# Antibody replacements against a cytochrome c biogenesis protein

The target is a cytochrome c biogenesis protein from Bacillaceae.

Target sequence: MEFEFVKVEVLLPEEYIVELRNQLNDIGVLTVGDYDNVVSYSVVKGYWRPLEEANPFNGSKGEISFGTECKMEFKCLMSNIAEVKGLIKRVHPYEEPVINVLPMLS

Starting antibody Fv and first template, numbered sequentially along each chain: VH: QVQLVQSGAEVKKPGSSVKVSCKASGYGANLKFIHWVRQAPGQGLEWIGVINAEIDKTAYNQKFKGRATITADKSTSTAYMELSSLRSEDTAVYYCARFYQPGGPFGPLVSVWGQGTLVTVSS VL: QIQLTQSPSSLSASVGDRVTITCSASSSVSSIYWYQQKPGKAPKAWIYKTSNLASGVPSRFSGSGSGTDYTLTISSLQPEDFATYYCQQRGLFSWTFGGGTKVEIK

Computed backbone of the complex, before any changes:
């Protein structure tokens, strides 16, 4: 089954959402019908455990850490995935941002 | 981990310019966001501006617009801040700083600061 | 333009005292960051995202707040806590610092 659209989910601090939206909109990927700049976001809570190779800023190796972040999400064409991921990595304050790309049925 | 190493102290005359360098090295040594901050003797921290060389974007504190110029050389992983038309009140320690966060969905932004560059403006 | 007002500008307190530093924003912000700076040194990250302690920060420190009003609290002041503390608000292409609070030990 071929998919025309994907949902992109990216985790980032709230203070960076507006500029990432602007950058994405400038390349034309945030248009839904007669509207552009179309994104939504939520605050999420999560856990992680730094492994032996980690150099943690917060938390201790071998211990479960807890934190919060924003999940920004939007729909775009599947053909735009490579360009969208590249732009997110360049703009995002994190070196290895969490970017999930999910196919959409409709 | 990222390290920021700045150029050495400078003594300048009023009306001249100074250009401070900030070399990034180590893991994540890109020039994605390099901020410049100064601190006059006995005073607080004052943000000057920022560059993201990966998207060719700069922004400045309005106080310094027209006098401050922030540039970068990606081939040497070095950012620069030039301040022109120097006055005695520009005497300060100038810092470069960035945030670094290796992967993970909820990890903190680590602030990394250069060692500071003392610029003294005197006749 | 967000302005941050710290209070007090300086204080002197005894070992064991509870110390509270405030940071008021001119308009609502999503979070505040705190730095500790010792004389002759670059600032150190101390508290991020309002309430999270940076690695190595003693548990006697805490941060709280929302909207326009934020605090840093030291529950039992120690001699090594002599420093100037700054609050910060961040945007992707801007930083704003408070004026600082100098803490002196009697």
């Amino acid at each position: 089954m071929e998919f025309e659209f994907v949902k992109v989910e990216v985790l980032l601090p709230e203070e960076y959402i507006v500029e990432l939206r602007n950058q994405l909109n400038d390349i034309g990927v945030l248009t839904v019908g007669d509207y552009d700049n179309v994104v939504s976001y939520s605050v999420v809570k999560g856990y992680w455990r730094p492994l032996e190779e980690a150099n943690p800023f917060n938390g201790s190796k071998g211990e479960i850490s807890f934190g919060t972040e924003c999940k920004m999400e939007f729909k775009c064409l599947m053909s735009n995935i490579a360009e969208v991921k590249g732009l997110i990595k360049r703009v995002h304050p994190y070196e290895e941002p969490v970017i999930n790309v999910l196919p959409m049925l409709s | 981990q990222v390290q920021l190493v700045q150029s050495g102290a400078e003594v300048k005359k009023p009306g001249s310019s100074v250009k401070v360098s900030c070399k990034a090295s180590g893991y994540g040594a890109n020039l994605k966001f390099i901020h410049w901050v100064r601190q006059a003797p006995g005073q607080g921290l004052e943000w000057i501006g920022v560059i993201n060389a990966e998207i060719d974007k700069t922004a400045y504190n309005q106080k310094f617009k027209g006098r401050a110029t922030i540039t970068a050389d990606k081939s040497t992983s070095t950012a620069y801040m030039e301040l022109s038309s120097l006055r005695s009140e520009d005497t300060a320690v100038y810092y470069c700083a960035r945030f670094y966060q290796p992967g993970g969905p909820f990890g903190p932004l680590v602030s990394v600061w250069g060692q500071g560059t003392l610029v003294t403006v005197s006749s | 333009q967000i302005q941050l007002t710290q209070s007090p500008s300086s204080l002197s307190a005894s070992v064991g005292d509870r110390v509270t530093i405030t940071c008021s924003a001119s308009s609502s912000v999503s979070s505040i960051y705190w730095y500790q700076q010792k004389p002759g040194k670059a600032p150190k990250a101390w508290i991020y995202k309002t309430s999270n302690l940076a690695s190595g920060v003693p548990s006697r420190f805490s941060g709280s707040g929302s909207g326009t009003d934020y605090t840093l609290t030291i529950s039992s002041l120690q001699p090594e806590d002599f420093a100037t503390y700054y609050c910060q608000q961040r945007g992707l292409f801007s930083w704003t610092f408070g004026g600082g609070t100098k803490v002196e030990i009697k």

All structures and outcomes here are computed predictions, and none has been tested by experiment.

## Trial 1

Problem: Heavy-chain Y27 grazes target E96, and heavy-chain F99 grazes target Y16 and P93. What do the replacements Y27R and F99Q do?

Solution: Predicted affinity is about the same, and the template stays. Q99 hydrogen-bonds to target Y16, while R27 finds no steady partner. Heavy-chain N30 loses its hydrogen bond to target E95, which may offset the gain.

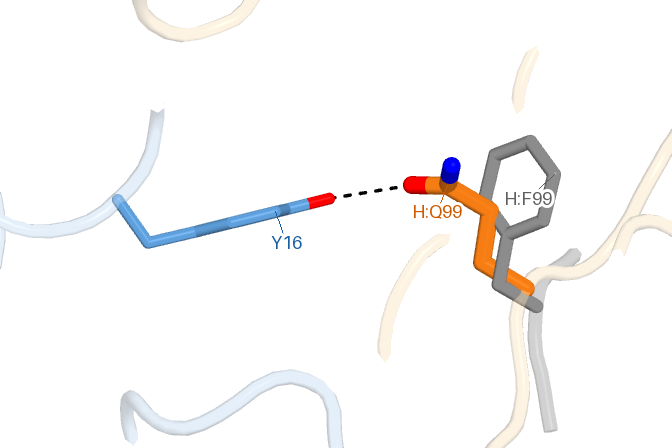
Heavy-chain F99Q beside target Y16, with the old side chain gray, the new one orange and the target blue. Here and below, any dashes link polar atoms that lie close in one sampled model; only those that persist from model to model count as bonds in the text.

## Trial 2

Problem: Heavy-chain G28 brushes target E95, heavy-chain P108 rests on target N58, and light-chain R90 skims target E15. How do G28K, P108G and R90I fare?

Solution: Predicted affinity is higher, and this design becomes the template. K28 lies against target E95 and E96, forming a salt bridge with E96. The G108 backbone hydrogen-bonds to target Y94, and I90 packs against target E15. Lysine complements the acidic pair and glycine may free the CDR-H3 loop, but their shares of the gain are unknown.

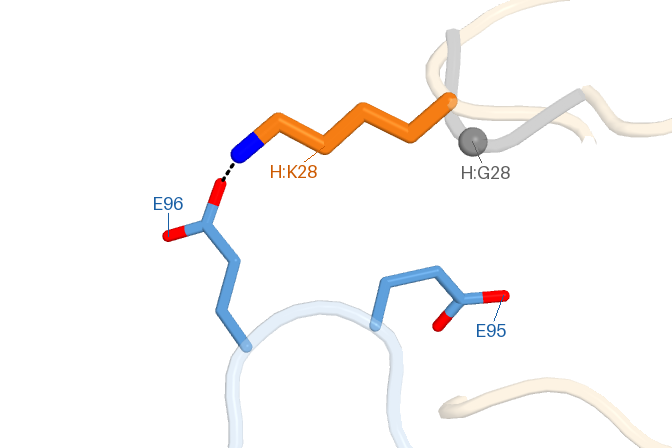
Heavy-chain G28K with target E95 and E96.

## Trial 3

Problem: Heavy-chain K32 hydrogen-bonds to the target backbone at K89, H92 and Y94. Heavy-chain G104 grazes target W48, and heavy-chain F106 covers a target patch including L11, G46 and W48. What follows from K32E, G104P and F106H?

Solution: The design comes out far behind in the prediction. It cannot be placed reliably on the target, so its contacts are unknown. Glutamate cannot donate lysine's hydrogen bonds to backbone carbonyls, and a stiffer loop with a more polar ring may add to the damage.

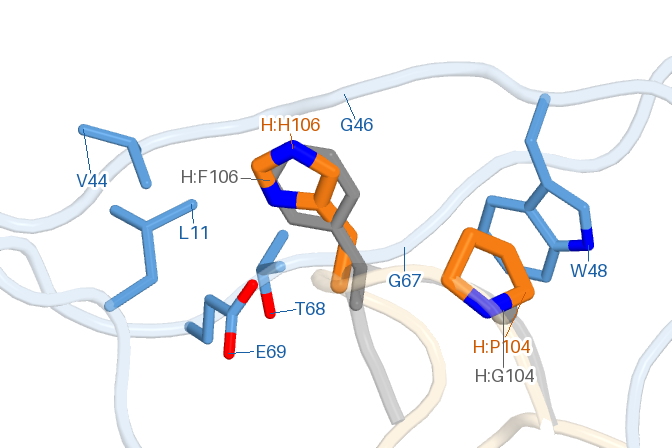
Heavy-chain F106H and G104P with target L11, G46, W48 and E69.

## Trial 4

Problem: Heavy-chain I55 sits against target R90 and V91, heavy-chain G103 skims target W48, F57 and N58, and light-chain Y48 hydrogen-bonds to that N58. Do I55L, G103Q and Y48F matter?

Solution: The prediction is roughly level, so the template stays. L55 keeps the same packing, and Q103 makes only glancing contact. F48 lacks the bonding hydroxyl, but a new bond from heavy-chain Q101 to the target E95 backbone may compensate.

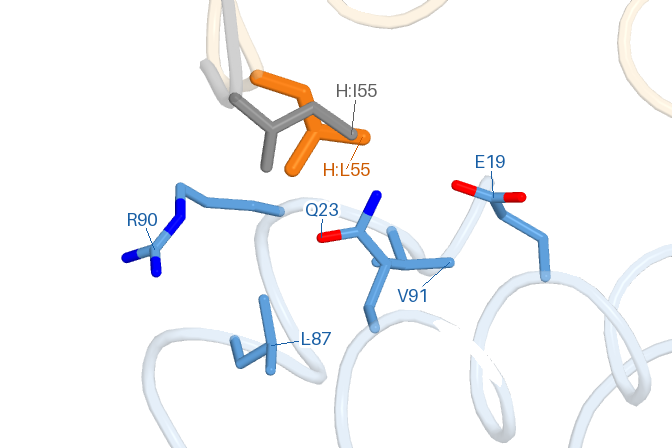
Heavy-chain I55L with target R90 and V91.

## Trial 5

Problem: Light-chain S31 hydrogen-bonds to target E15, and light-chain F93 leans on target E19. What happens with S31D and F93N?

Solution: Predicted affinity is lower. D31 hardly reaches target E15, and N93 has no steady contact. Aspartate probably repels the glutamate, while asparagine gives up the ring's broad packing surface.

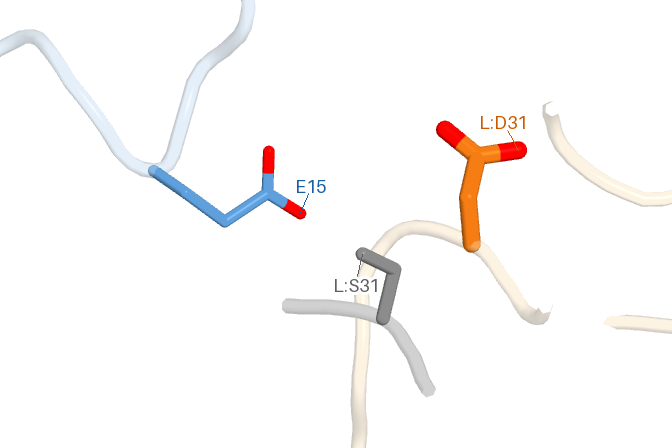
Light-chain S31D with target E15.

## Trial 6

Problem: Heavy-chain G104 grazes target W48, the heavy-chain G108 backbone bonds to target Y94, and light-chain I90 touches target E15. What comes of G104A with the reversions G108P and I90R?

Solution: Predicted affinity is much lower. A104 and P108 both pack against target W48, and R90 still meets target E15, but the backbone bond from position 108 is gone. Proline has no amide hydrogen to donate, and losing both glycines may reshape the loop.

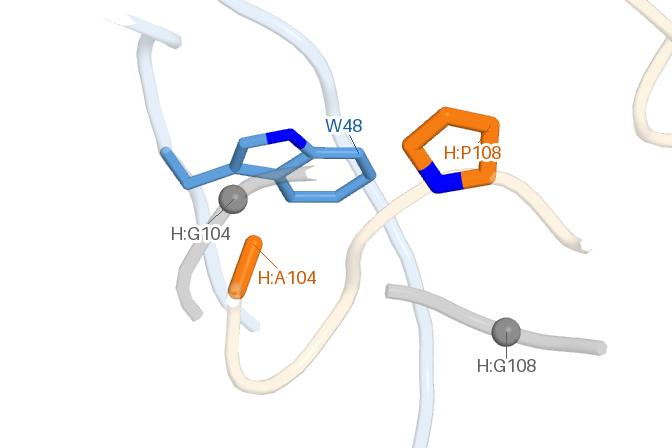
Heavy-chain G108P and G104A with target W48, the old binder overlaid on the new pose.

## Trial 7

Problem: Heavy-chain K32 bonds to the target backbone at K89, H92 and Y94, while heavy-chain L109 nestles among target P13, Y16, P93 and Y94. How do K32W and L109F compare?

Solution: They come out behind in the prediction. W32 lies against target Y94 and E95 without the backbone bonds, and F109 keeps only target Y94. Bulky rings seem to substitute poorly for lysine's ammonium group and leucine's fit.

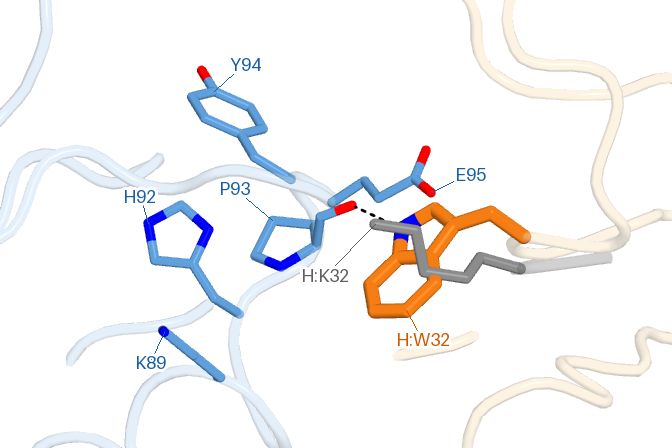
Heavy-chain K32W with target K89, H92, Y94 and E95, the old binder overlaid on the new pose.

## Trial 8

Problem: Heavy-chain Y27 and N30 brush target E96 and E95 respectively, and heavy-chain G107 skims target N58, E69 and Y94. What do Y27H, N30R and G107L bring?

Solution: The result is lower predicted affinity. L107 packs against target W48 and N58, H27 has no steady contact, and R30 only grazes target E95. Heavy-chain K32 loses its bond to target Y94, suggesting that the added bulk shifts the antibody.

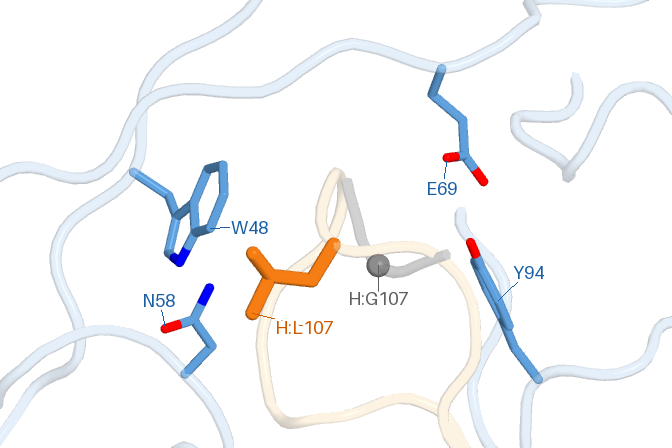
Heavy-chain G107L with target W48, N58, E69 and Y94.

## Trial 9

Problem: Heavy-chain F33 contacts target Y16 and V91, heavy-chain P102 shares packing and a backbone hydrogen bond with target F57, and light-chain Y33 bonds to target E15. What about F33M, P102V and Y33R?

Solution: This variant falls behind in the prediction. Neither M33 nor R33 holds a steady contact, and V102 merely brushes target F57 and N58. The rings probably position these contacts better than flexible side chains do, even an arginine that could pair with glutamate.

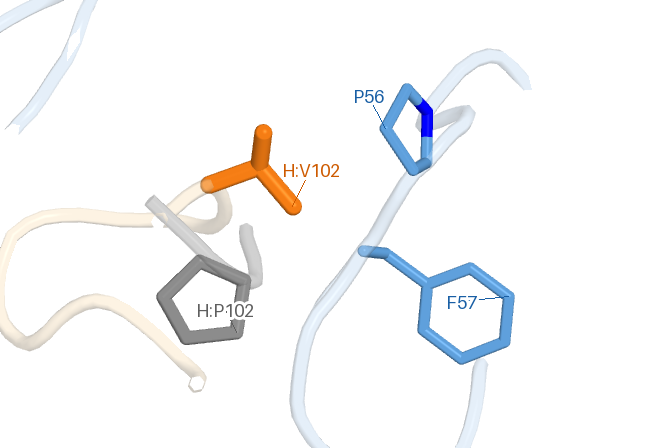
Heavy-chain P102V with target P56 and F57, the old binder overlaid on the new pose.

## Trial 10

Problem: Heavy-chain K57 forms a salt bridge with target E19, and heavy-chain F99 grazes target Y16. Where do K57L and F99Y lead?

Solution: Predicted affinity is lower. Y99 packs against target Y16 and hydrogen-bonds to it, but L57 scarcely reaches target E19. Losing the charge pair may outweigh the new bond.

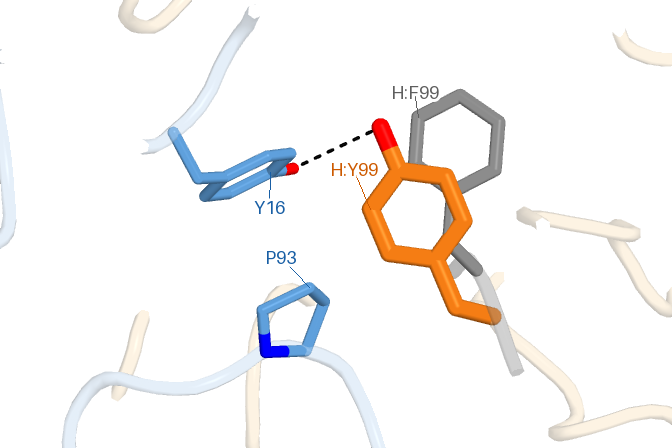
Heavy-chain F99Y with target Y16 and P93.

## Trial 11

Problem: Heavy-chain K28 pairs with target E96, heavy-chain F106 covers the patch around target W48, and light-chain S31 bonds to target E15. How do K28H, F106M and S31Y perform?

Solution: The template stays ahead in the prediction. H28 touches target E95 but has no salt bridge, and Y31 loses the hydrogen bond. M106 covers much of the patch, though not target G67 or T68. Any of these losses could contribute.

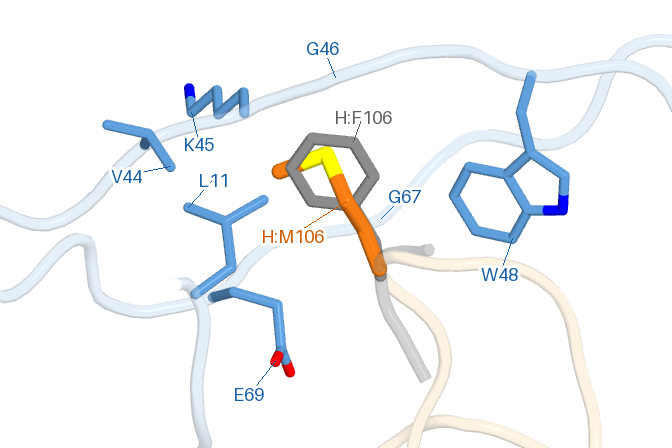
Heavy-chain F106M with target L11, G46, W48 and E69.

## Trial 12

Problem: Heavy-chain N52 hydrogen-bonds to the target R90 backbone, and light-chain S31 to target E15. What is the effect of N52R and S31K?

Solution: The pair comes out behind in the prediction. R52 and K31 form salt bridges with target E19 and E15 respectively. However, the backbone bond disappears, along with some heavy-chain packing on target R90 and V91. The new charge pairs apparently fail to repay that loss of fit.

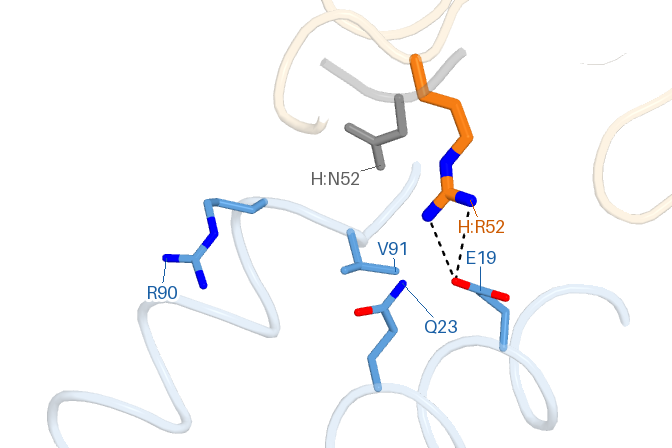
Heavy-chain N52R with target E19, Q23, R90 and V91.

## Trial 13

Problem: Heavy-chain F33 contacts target Y16 and V91, and light-chain L92 contacts target V18 and E19. What happens with F33W and L92M?

Solution: The design comes out ahead in the prediction and becomes the template. W33 packs against target Y16 and E19 and hydrogen-bonds to the target V91 backbone. M92 keeps target V18, while light-chain S31 loses its bond to target E15. Tryptophan plausibly helps by combining a larger ring with an NH donor, although methionine may contribute too.

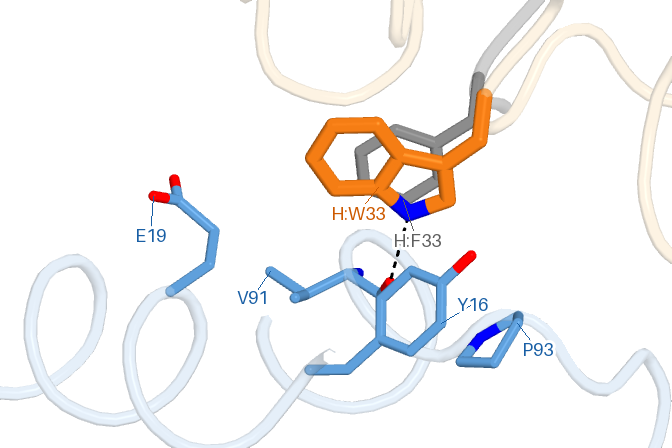
Heavy-chain F33W with target Y16, E19, V91 and P93.

## Trial 14

Problem: Heavy-chain I55 touches target Q23, R90 and V91, heavy-chain P105 rests on target W48, and the heavy-chain G107 backbone bonds to target E69. What do I55W, P105Y and G107K change?

Solution: Predicted affinity is lower. W55 and Y105 keep the same partners, while K107 moves its backbone bond to target Y94 and packs there. Heavy-chain W33 loses target E19 and heavy-chain E54 loses target R90, possibly through crowding.

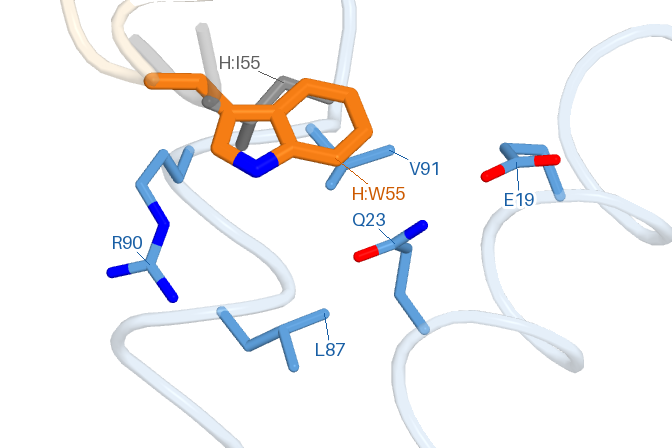
Heavy-chain I55W with target Q23, R90 and V91.

## Trial 15

Problem: Heavy-chain Y27 now hydrogen-bonds to target E96, heavy-chain K57 only grazes target E19, and light-chain I90 touches target E15. How do Y27H, K57Y and I90K fare?

Solution: They land far behind in the prediction. Y57 packs against target E19, but H27 and K90 lack steady contacts. Heavy-chain W33 loses target E19, and heavy-chain Q101 and light-chain K49 each lose a hydrogen bond. These scattered losses may add up.

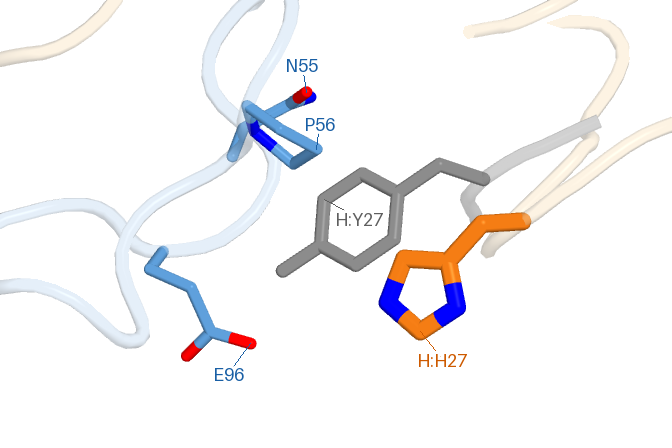
Heavy-chain Y27H with target N55, P56 and E96.

## Trial 16

Problem: Heavy-chain G103 skims target W48, P56 and N58, and light-chain I90 touches target E15. What follows from G103S and I90R?

Solution: Predicted affinity hardly moves, and the template stays. S103 meets target E96 and R90 packs against target E15. Heavy-chain Y27 and Q101 lose bonds to target E96 as heavy-chain N30 gains one to target E95. Arginine seems tolerable here, which points toward the loop replacements as the cause in trial 6.

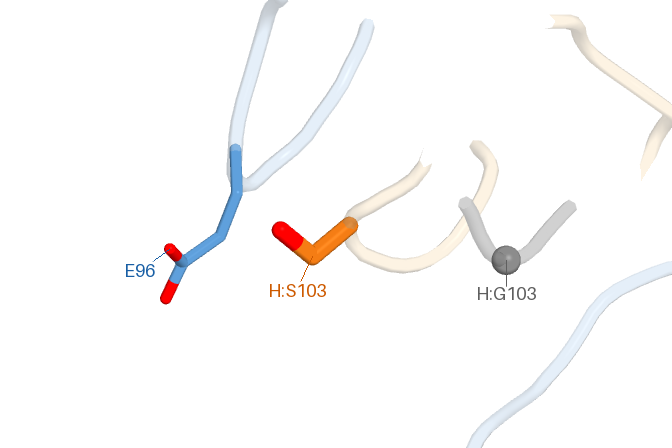
Heavy-chain G103S with target E96, the old binder overlaid on the new pose.

## Trial 17

Problem: Heavy-chain G104 grazes target W48, and light-chain K49 hydrogen-bonds to the backbone and side chain of target T68. What do G104D and K49V do?

Solution: They give lower predicted affinity. D104 packs against target W48, while V49 has no steady contact. Valine's side chain cannot replace the hydrogen bonds, and aspartate may constrain the loop.

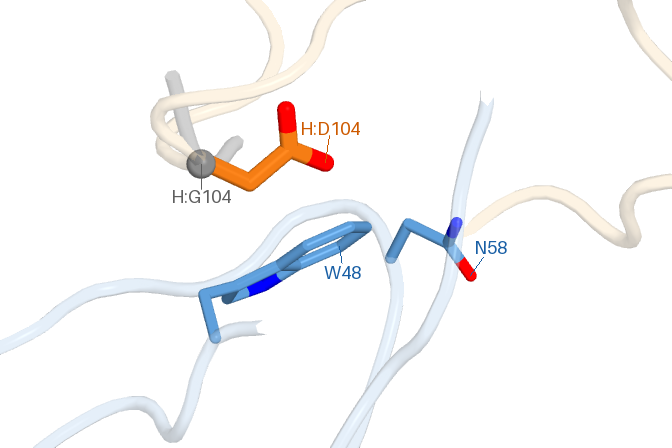
Heavy-chain G104D with target W48 and N58.

## The final design

The best design is the template from trial 13, with far higher predicted affinity than the start. It carries heavy-chain G28K, F33W and P108G and light-chain R90I and L92M.

Final sequence: VH: QVQLVQSGAEVKKPGSSVKVSCKASGYKANLKWIHWVRQAPGQGLEWIGVINAEIDKTAYNQKFKGRATITADKSTSTAYMELSSLRSEDTAVYYCARFYQPGGPFGGLVSVWGQGTLVTVSS VL: QIQLTQSPSSLSASVGDRVTITCSASSSVSSIYWYQQKPGKAPKAWIYKTSNLASGVPSRFSGSGSGTDYTLTISSLQPEDFATYYCQQIGMFSWTFGGGTKVEIK

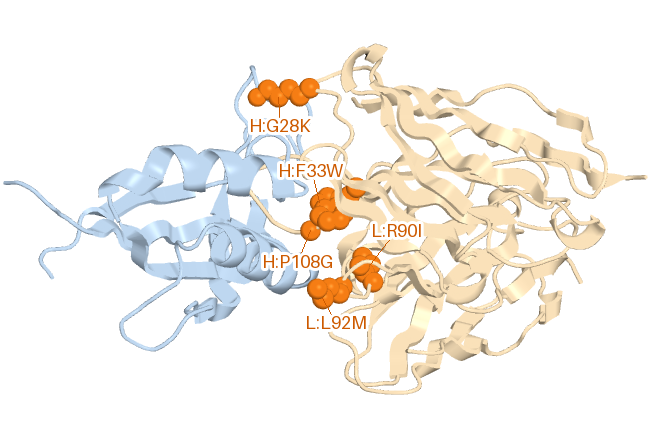
The final complex, with the target pale blue, the binder pale orange and side chains that differ from the start as orange spheres.

## What this target wants

Every trial combines replacements, so preferences at single positions are inferences. The predictions favor positive charge facing target E95 and E96, supplied by heavy-chain K28 and R98. They also favor hydrogen-bond donors facing the target backbone from K89 to Y94: heavy-chain K32, N52 and W33, whose ring also covers target Y16.

In CDR-H3, they favor aromatic heavy-chain F106 against target W48, aliphatic heavy-chain L109 against target P13 and P93, and glycines at heavy-chain 104, 107 and 108. Light-chain I90, M92 and F93 provide nonpolar packing along the target helix from E15 to E19, and light-chain K49 bonds to target T68. Heavy-chain 103 appears tolerant, as does leucine at heavy-chain 55.

Designs fall behind in the prediction when they replace those glycines, remove heavy-chain K32 or K57, enlarge light-chain S31, or trade backbone bonds and close packing for new salt bridges.